Designing a nanobody against a Hyphomicrobiales histidine kinase

Target, a histidine kinase from Hyphomicrobiales or possibly one domain of it: MAQQASMAFASPGGEKSKPSRKRPIDLVHLTRETYGNRALETEILSLFSRQTCGIVDRLLHANTDERVRLAKSLKGSARAVGAFRVAEMAEAIEQAPSDSRKIRDMEPVIDDVRDYIAAITR

Starting nanobody: QVQLQESGGGLVQPGGSLRLSCAASGFLLRLFPMSWVRQAPGEGREWVSSILGGDDTTYYADSVKGRFTIARDNVKNTLYLLMDSLKSDDTAVYYCARSLIPDDYDSWGQGTQVTVSS

The predicted pose of the binder on its target:
């Protein structure tokens, strides 16, 4: 039973691990990392949304060495913004770069994050 | 306002060393993957090295691996490129660049010239 951000808001908060499964981005984490600077929060969220557009297609067309480089970078950037489910999936891709299914499985998760960012930044 | 300012370039002999700096303002350097990219006269831009946000994993182009070291000082909010064993092929303008995803840079510095005479 998936507990991703696409779960209804009425669903119980099932998973208590970091990252939060209720929201695509842990905003408490982001506020801590940016020392409460709201302009910086908005900037990094917008940049993350823009730069992850098409990332799944880019990963699918990359060789395995490039997939590892991309996945490591995505993992770090996702952790910085508080998109911990994306970071988790990026780590899985890093560990198994030839497994294109893991890459494709990330697309709906990225879409959810980007939709969430759009909602909270306007 | 995001600003990146490179410095430390100059003229060196083959086999010499240089340390480039990139002072960052308007954002927290530790949160962003940062890269050095270079451009030789009449050529396109060539990725040199990156350091990731968070865990500070580093990557290098094959042409510089073992000779260049990327480093970050989060207290000074400054990125460095330590260049050893310089070759004439390393002659270029060196830029620091910000991104969250590799090769998708949203901010660039003005560049610093490195010239290896040969």
């Amino acid at each position: 039973m998936a507990q991703q951000a696409s779960m209804a808001f009425a669903s119980p908060g099932g998973e208590k691990s970091k990252p939060s499964r209720k929201r695509p981005i842990d905003l408490v984490h982001l506020t801590r990392e940016t020392y409460g600077n709201r302009a910086l929060e908005t900037e990094i969220l917008s940049l993350f949304s823009r730069q992850t557009c098409g990332i799944v297609d880019r990963l699918l067309h990359a060789n395995t060495d490039e997939r590892v480089r991309l996945a490591k970078s995505l993992k770090g950037s996702a952790r910085a913004v508080g998109a911990f489910r994306v970071a988790e999936m990026a780590e899985a891709i890093e560990q198994a770069p030839s497994d294109s299914r893991k890459i494709r499985d990330m697309e709906p998760v990225i879409d959810d994050v980007r939709d969430y960012i759009a909602a909270i930044t306007r | 306002q995001v600003q990146l300012q490179e410095s430390g370039g100059g003229l060196v002999q083959p086999g010499g060393s240089l340390r480039l700096s990139c002072a960052a303002s308007g954002f927290l350097l530790r949160l962003f993957p940062m890269s050095w990219v270079r451009q030789a006269p009449g050529e396109g831009r060539e990725w040199v090295s990156s350091i990731l946000g968070g865990d500070d994993t580093t990557y290098y182009a094959d042409s510089v691996k073992g000779r260049f070291t990327i480093a970050r000082d989060n207290v000074k909010n400054t990125l460095y490129l330590l260049m050893d064993s310089l070759k004439s092929d390393d002659t270029a303008v060196y830029y620091c660049a910000r991104s969250l995803i590799p090769d998708d840079y949203d901010s660039w510095g003005q560049g610093t010239q490195v010239t290896v005479s040969s």

The site was almost entirely helical. It mixed hydrophobic target residues such as I44, L47 and F48 with polar Q51, S73 and S77 and charged E33, E43, R58, R69 and K72. All structures and binding effects described here were computed, so however plausible, they remain unmeasured predictions.

Numbering is sequential along each chain and follows no antibody scheme. Every mutation was made in the binder, on the running best, and was carried forward only where stated.

1. The first design changed R to K at position 98, in CDR3, where the arginine formed a salt bridge with target E43. It ranked far worse than the start, and the complex could not be modelled reliably. Lysine kept the positive charge, so arginine's reach or its broad guanidinium group probably mattered.

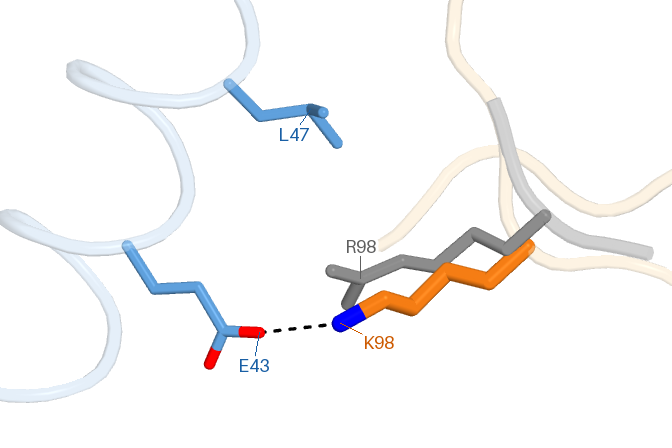
R to K at position 98, with the old side chain in gray, the new one in orange, and target E43 and L47 in blue. The close-ups each come from a single predicted structure, whose polar contacts are dashed; the text goes by what most predictions agree on, which may be fewer bonds.

2. In CDR3, I101 lay against target Q51, T52 and L74, with its backbone hydrogen-bonded to Q51. Changing I to F at position 101 was predicted to weaken binding. No dependable pose emerged, though a rigid ring may have fitted this space less well than a branched side chain.

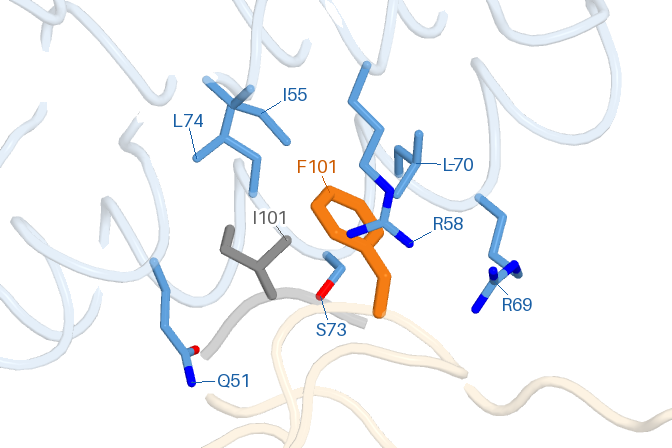
I to F at position 101, laid onto the earlier design's pose near target Q51, I55, L70 and L74.

3. Next came Y to L at position 105, a CDR3 residue with no lasting target contact. Predicted affinity was lower. The binder's placement was uncertain and the contacts offered no explanation, though the tyrosine may have supported the loop's shape.

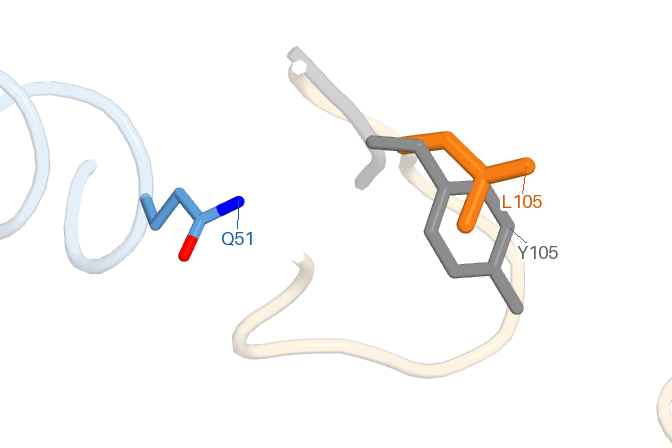
Y to L at position 105, with target Q51.

4. The mutation G to P at position 53 replaced a CDR2 glycine that only grazed target G76. This design ranked better and became the running best. Proline rested against G76, perhaps filling a gap while stiffening the loop.

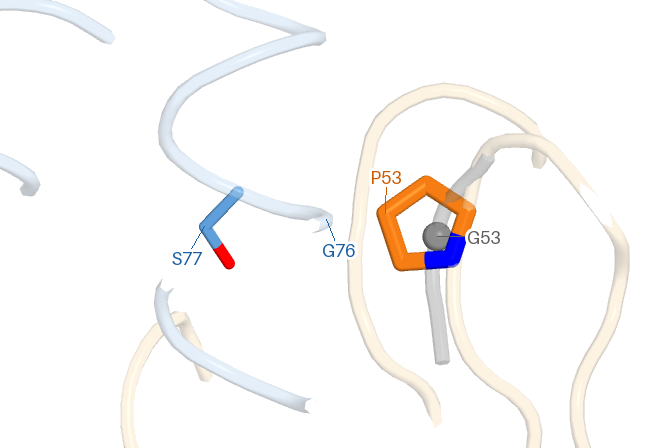
G to P at position 53, beside target G76 and S77.

5. Binder D103, in CDR3, formed salt bridges with target R58 and R69 but sat near the similarly charged E66. For D to T at position 103, the predicted effect was negative. Threonine scarcely reached R58, and binder P102 lost its contacts with target R58 and L70. Losing the bridges apparently outweighed any relief from repulsion.

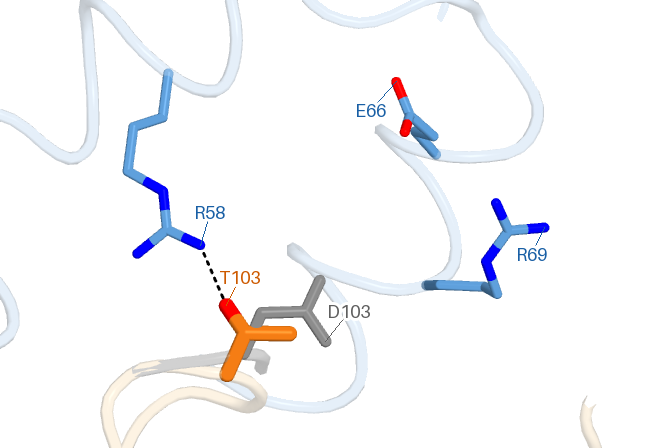
D to T at position 103, with target R58, E66 and R69.

6. In CDR1, L to N at position 28 replaced a leucine resting on target Y35 and L40. Predicted affinity was about the same. Asparagine only brushed target E33 and Y35, while binder D55 and T57 gained contacts with target K72 that may have compensated.

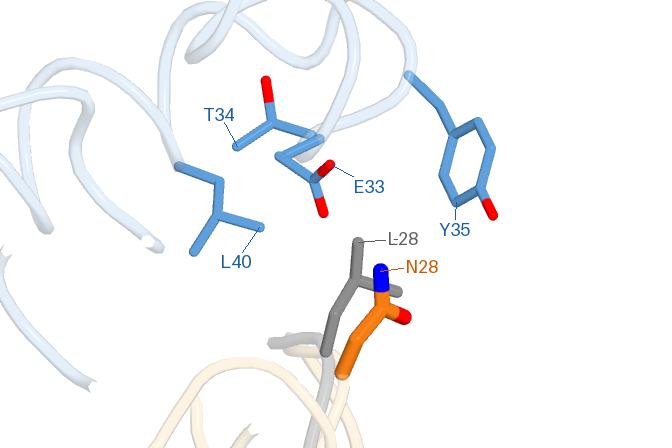
L to N at position 28, near target E33, Y35 and L40.

7. The CDR3 residue L100 nestled against target L47, F48 and S77, and its backbone hydrogen-bonded to Q51 and S77. Changing L to Q at position 100 was predicted to impair binding severely. The model gave no trustworthy pose, but a polar amide would probably be a poor match for this largely hydrophobic patch.

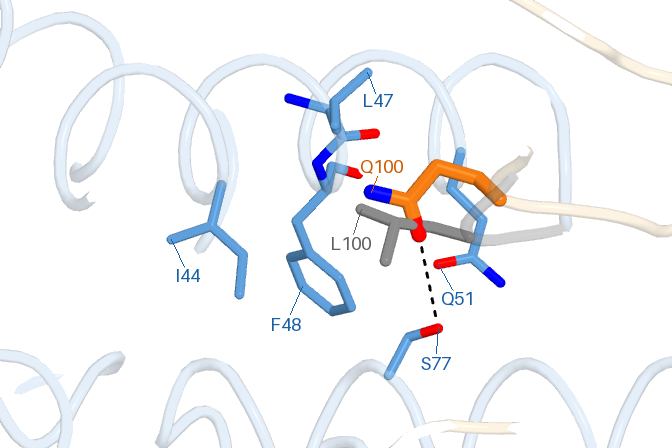
L to Q at position 100, among target L47, F48, Q51 and S77.

8. The mutation P to H at position 53 replaced the CDR2 proline lying against target G76. It was predicted to strengthen binding and was carried forward. Histidine packed against target G76 and S77 and hydrogen-bonded to their backbone, which proline's side chain could not do. That likely helped, as may a new salt bridge between binder D55 and target K72.

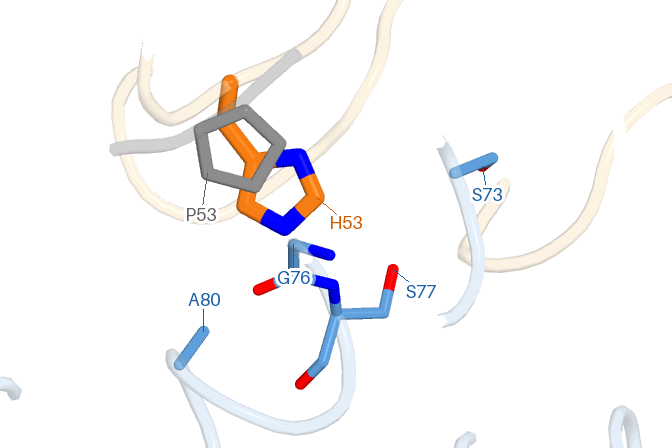
P to H at position 53, with target S73, G76, S77 and A80.

9. Another design changed R to N at position 98, the CDR3 partner of target E43. Predicted affinity was much lower. The pose was unresolved, but a short, neutral asparagine presumably could not stand in for the salt bridge.

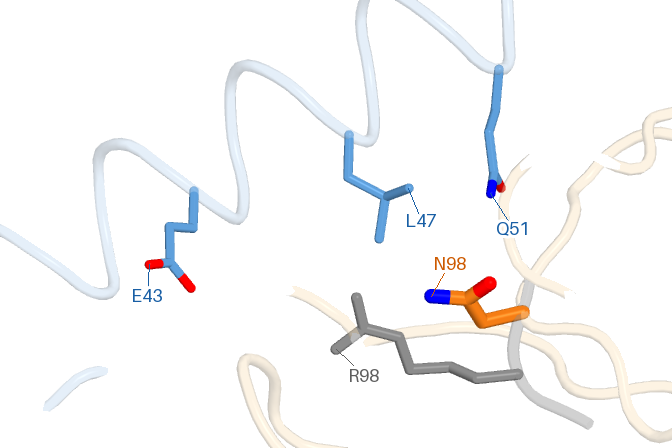
R to N at position 98, near target E43, L47 and Q51.

10. In CDR3, P102 touched target R69, L70 and S73, with a hydrogen bond from its backbone to R58. With P to I at position 102, the design ranked better and became the running best. The backbone now also bonded to target S73, plausibly through the amide hydrogen that proline lacks. This may have outweighed the loss of binder L100's hydrogen bond to S73 and binder D103's bridge to R58.

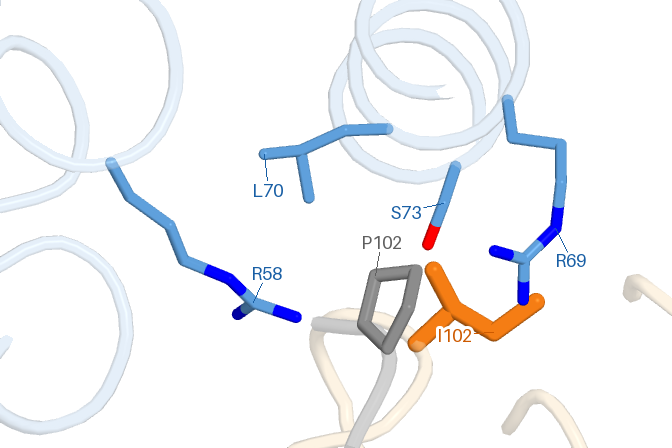
P to I at position 102, with target R58, R69, L70 and S73.

11. In CDR2, D to G at position 56 removed a side chain that made no consistent target contact. The ranking was essentially unchanged. Glycine made none either, suggesting that this position contributed little to the interface.

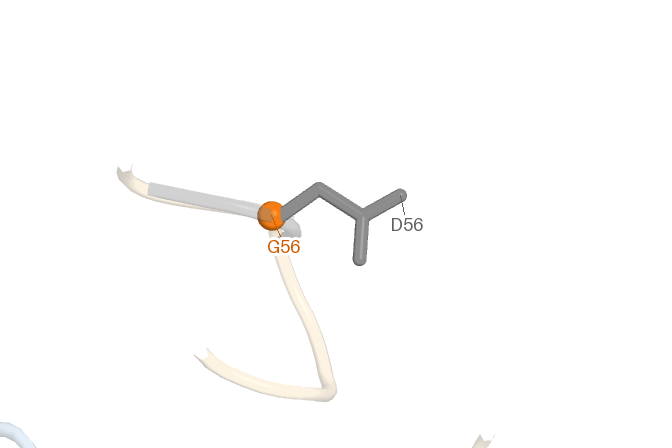
D to G at position 56, with no target residue close enough to draw.

12. The mutation I to Y at position 101 replaced the CDR3 isoleucine, then touching target Q51 and L74. The predicted effect was strongly negative. Tyrosine hydrogen-bonded to the backbone of target Q51 and reached I55, R58 and L70, but binder L100, L31 and F32 lost their packing against target F48, E33 and L40, respectively. As with phenylalanine, the ring may have been too bulky for the binder to sit snugly.

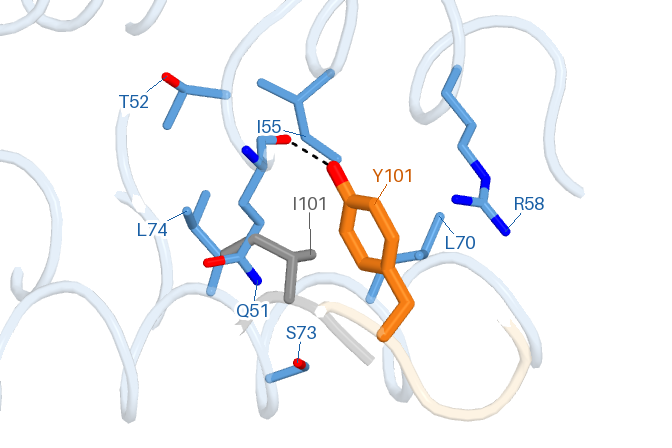
I to Y at position 101, among target Q51, I55, R58 and L70.

13. Binder P33, in CDR1, made only glancing contact with target S73 and S77. Changing P to D at position 33 was predicted to improve binding, and the mutation was kept. Aspartate hydrogen-bonded to target S73, so the gain probably came from giving that hydroxyl a polar partner.

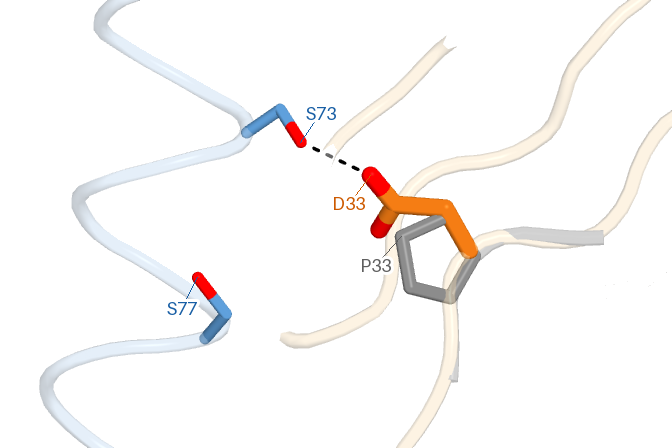
P to D at position 33, beside target S73 and S77.

14. Also in CDR1, L to W at position 31 replaced a leucine lying against target E33 and I44. This design ranked worse. Tryptophan additionally reached target T34 and A80, but binder L28 lost its packing against target Y35 and L40, and binder R30 lost its hydrogen bond to Y35. The large ring seemed to gain contacts at its neighbors' expense.

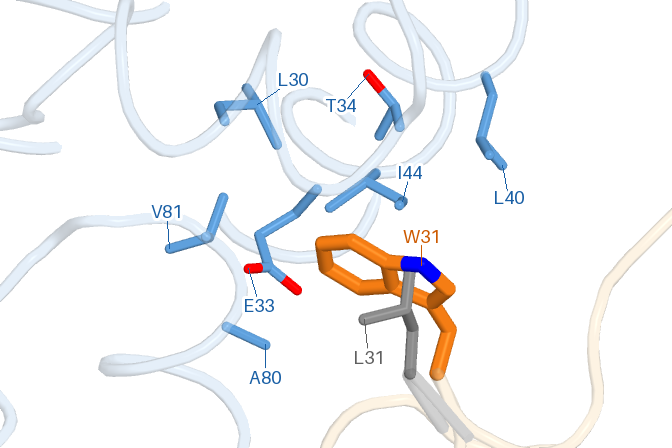
L to W at position 31, with target E33, T34, I44 and A80.

15. The same leucine, still against target E33 and I44, was replaced in the mutation L to H at position 31. Binding was predicted to weaken greatly. Histidine hardly met E33 and no longer packed against I44, while binder L28 lost target L40 and binder R30 lost its bond to target Y35. A polar ring probably disturbed the loop without supplying leucine's hydrophobic contact.

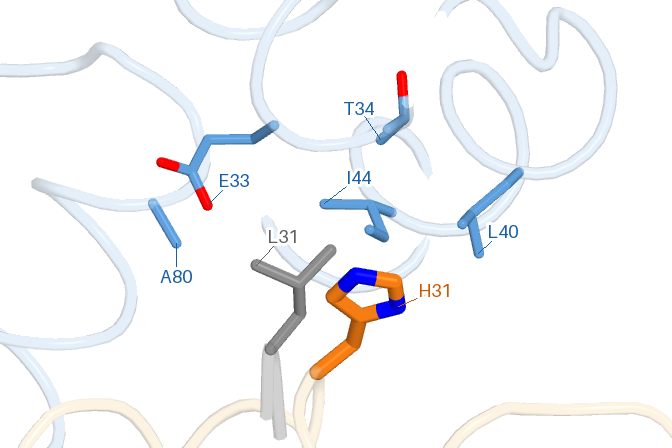
L to H at position 31, near target E33, L40 and I44.

16. In CDR3, R to L at position 98 exchanged the arginine paired with target E43 for a hydrophobic residue. The design ranked far worse. Leucine found no stable target contact, and a new salt bridge from binder D106 to target R50 evidently did not make up the loss. Together with lysine and asparagine, this pointed to a need for both arginine's charge and its shape.

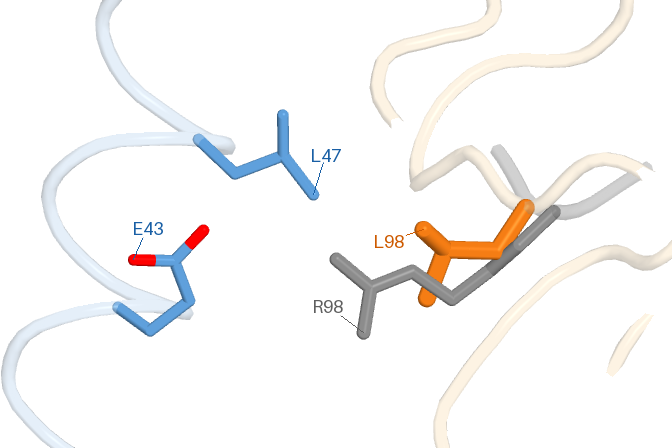
R to L at position 98, with target E43 and L47.

17. The mutation L to I at position 29 altered a CDR1 residue that had no persistent target contact. The predicted effect was roughly neutral. Isoleucine also stayed off the target, as might be expected of a conservative swap outside the contact surface.

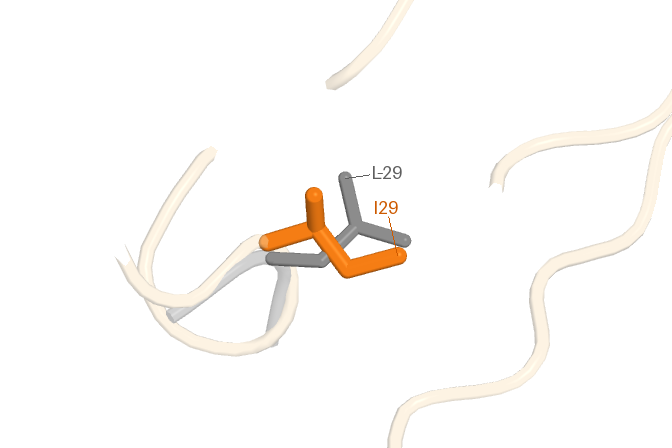
L to I at position 29, with no target residue near enough to show.

The best design overall was design 13, which carried D33, H53 and I102. It ranked far better than the start, and its interface was predicted with confidence.

Final nanobody: QVQLQESGGGLVQPGGSLRLSCAASGFLLRLFDMSWVRQAPGEGREWVSSILHGDDTTYYADSVKGRFTIARDNVKNTLYLLMDSLKSDDTAVYYCARSLIIDDYDSWGQGTQVTVSS

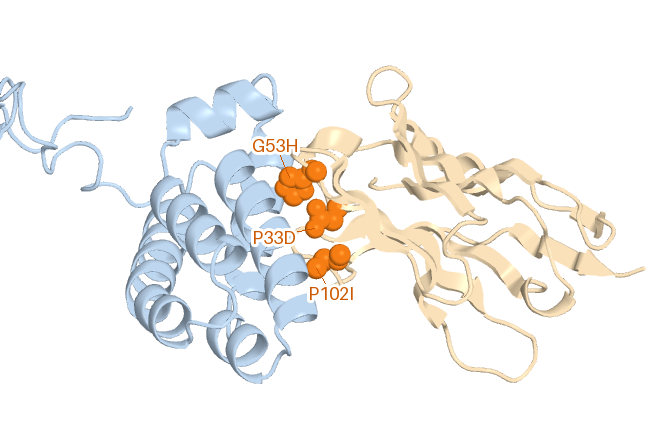
The final complex, with the target in pale blue, the binder in pale orange, and the side chains that differ from the start as orange spheres.

The predictions favored a binder anchored by CDR3, with arginine at 98 for target E43, leucine at 100 for target L47 and F48, and compact, branched isoleucine at 101 beside target Q51. They also favored isoleucine at 102, with a backbone free to bond to target S73, and an acidic residue at 103 facing target R69. In the other loops, they preferred leucine at 31 against target I44, a hydrogen-bond acceptor at 33 for target S73, and histidine at 53 to pack and hydrogen-bond around target G76.

The changes to avoid, on the same predictions, were replacing binder R98, even with lysine, placing aromatic rings at 31 or 101, making 100 polar, removing the charge at 103, and exchanging Y105 for leucine. Binder positions 28, 29 and 56 each tolerated the one mutation tried there.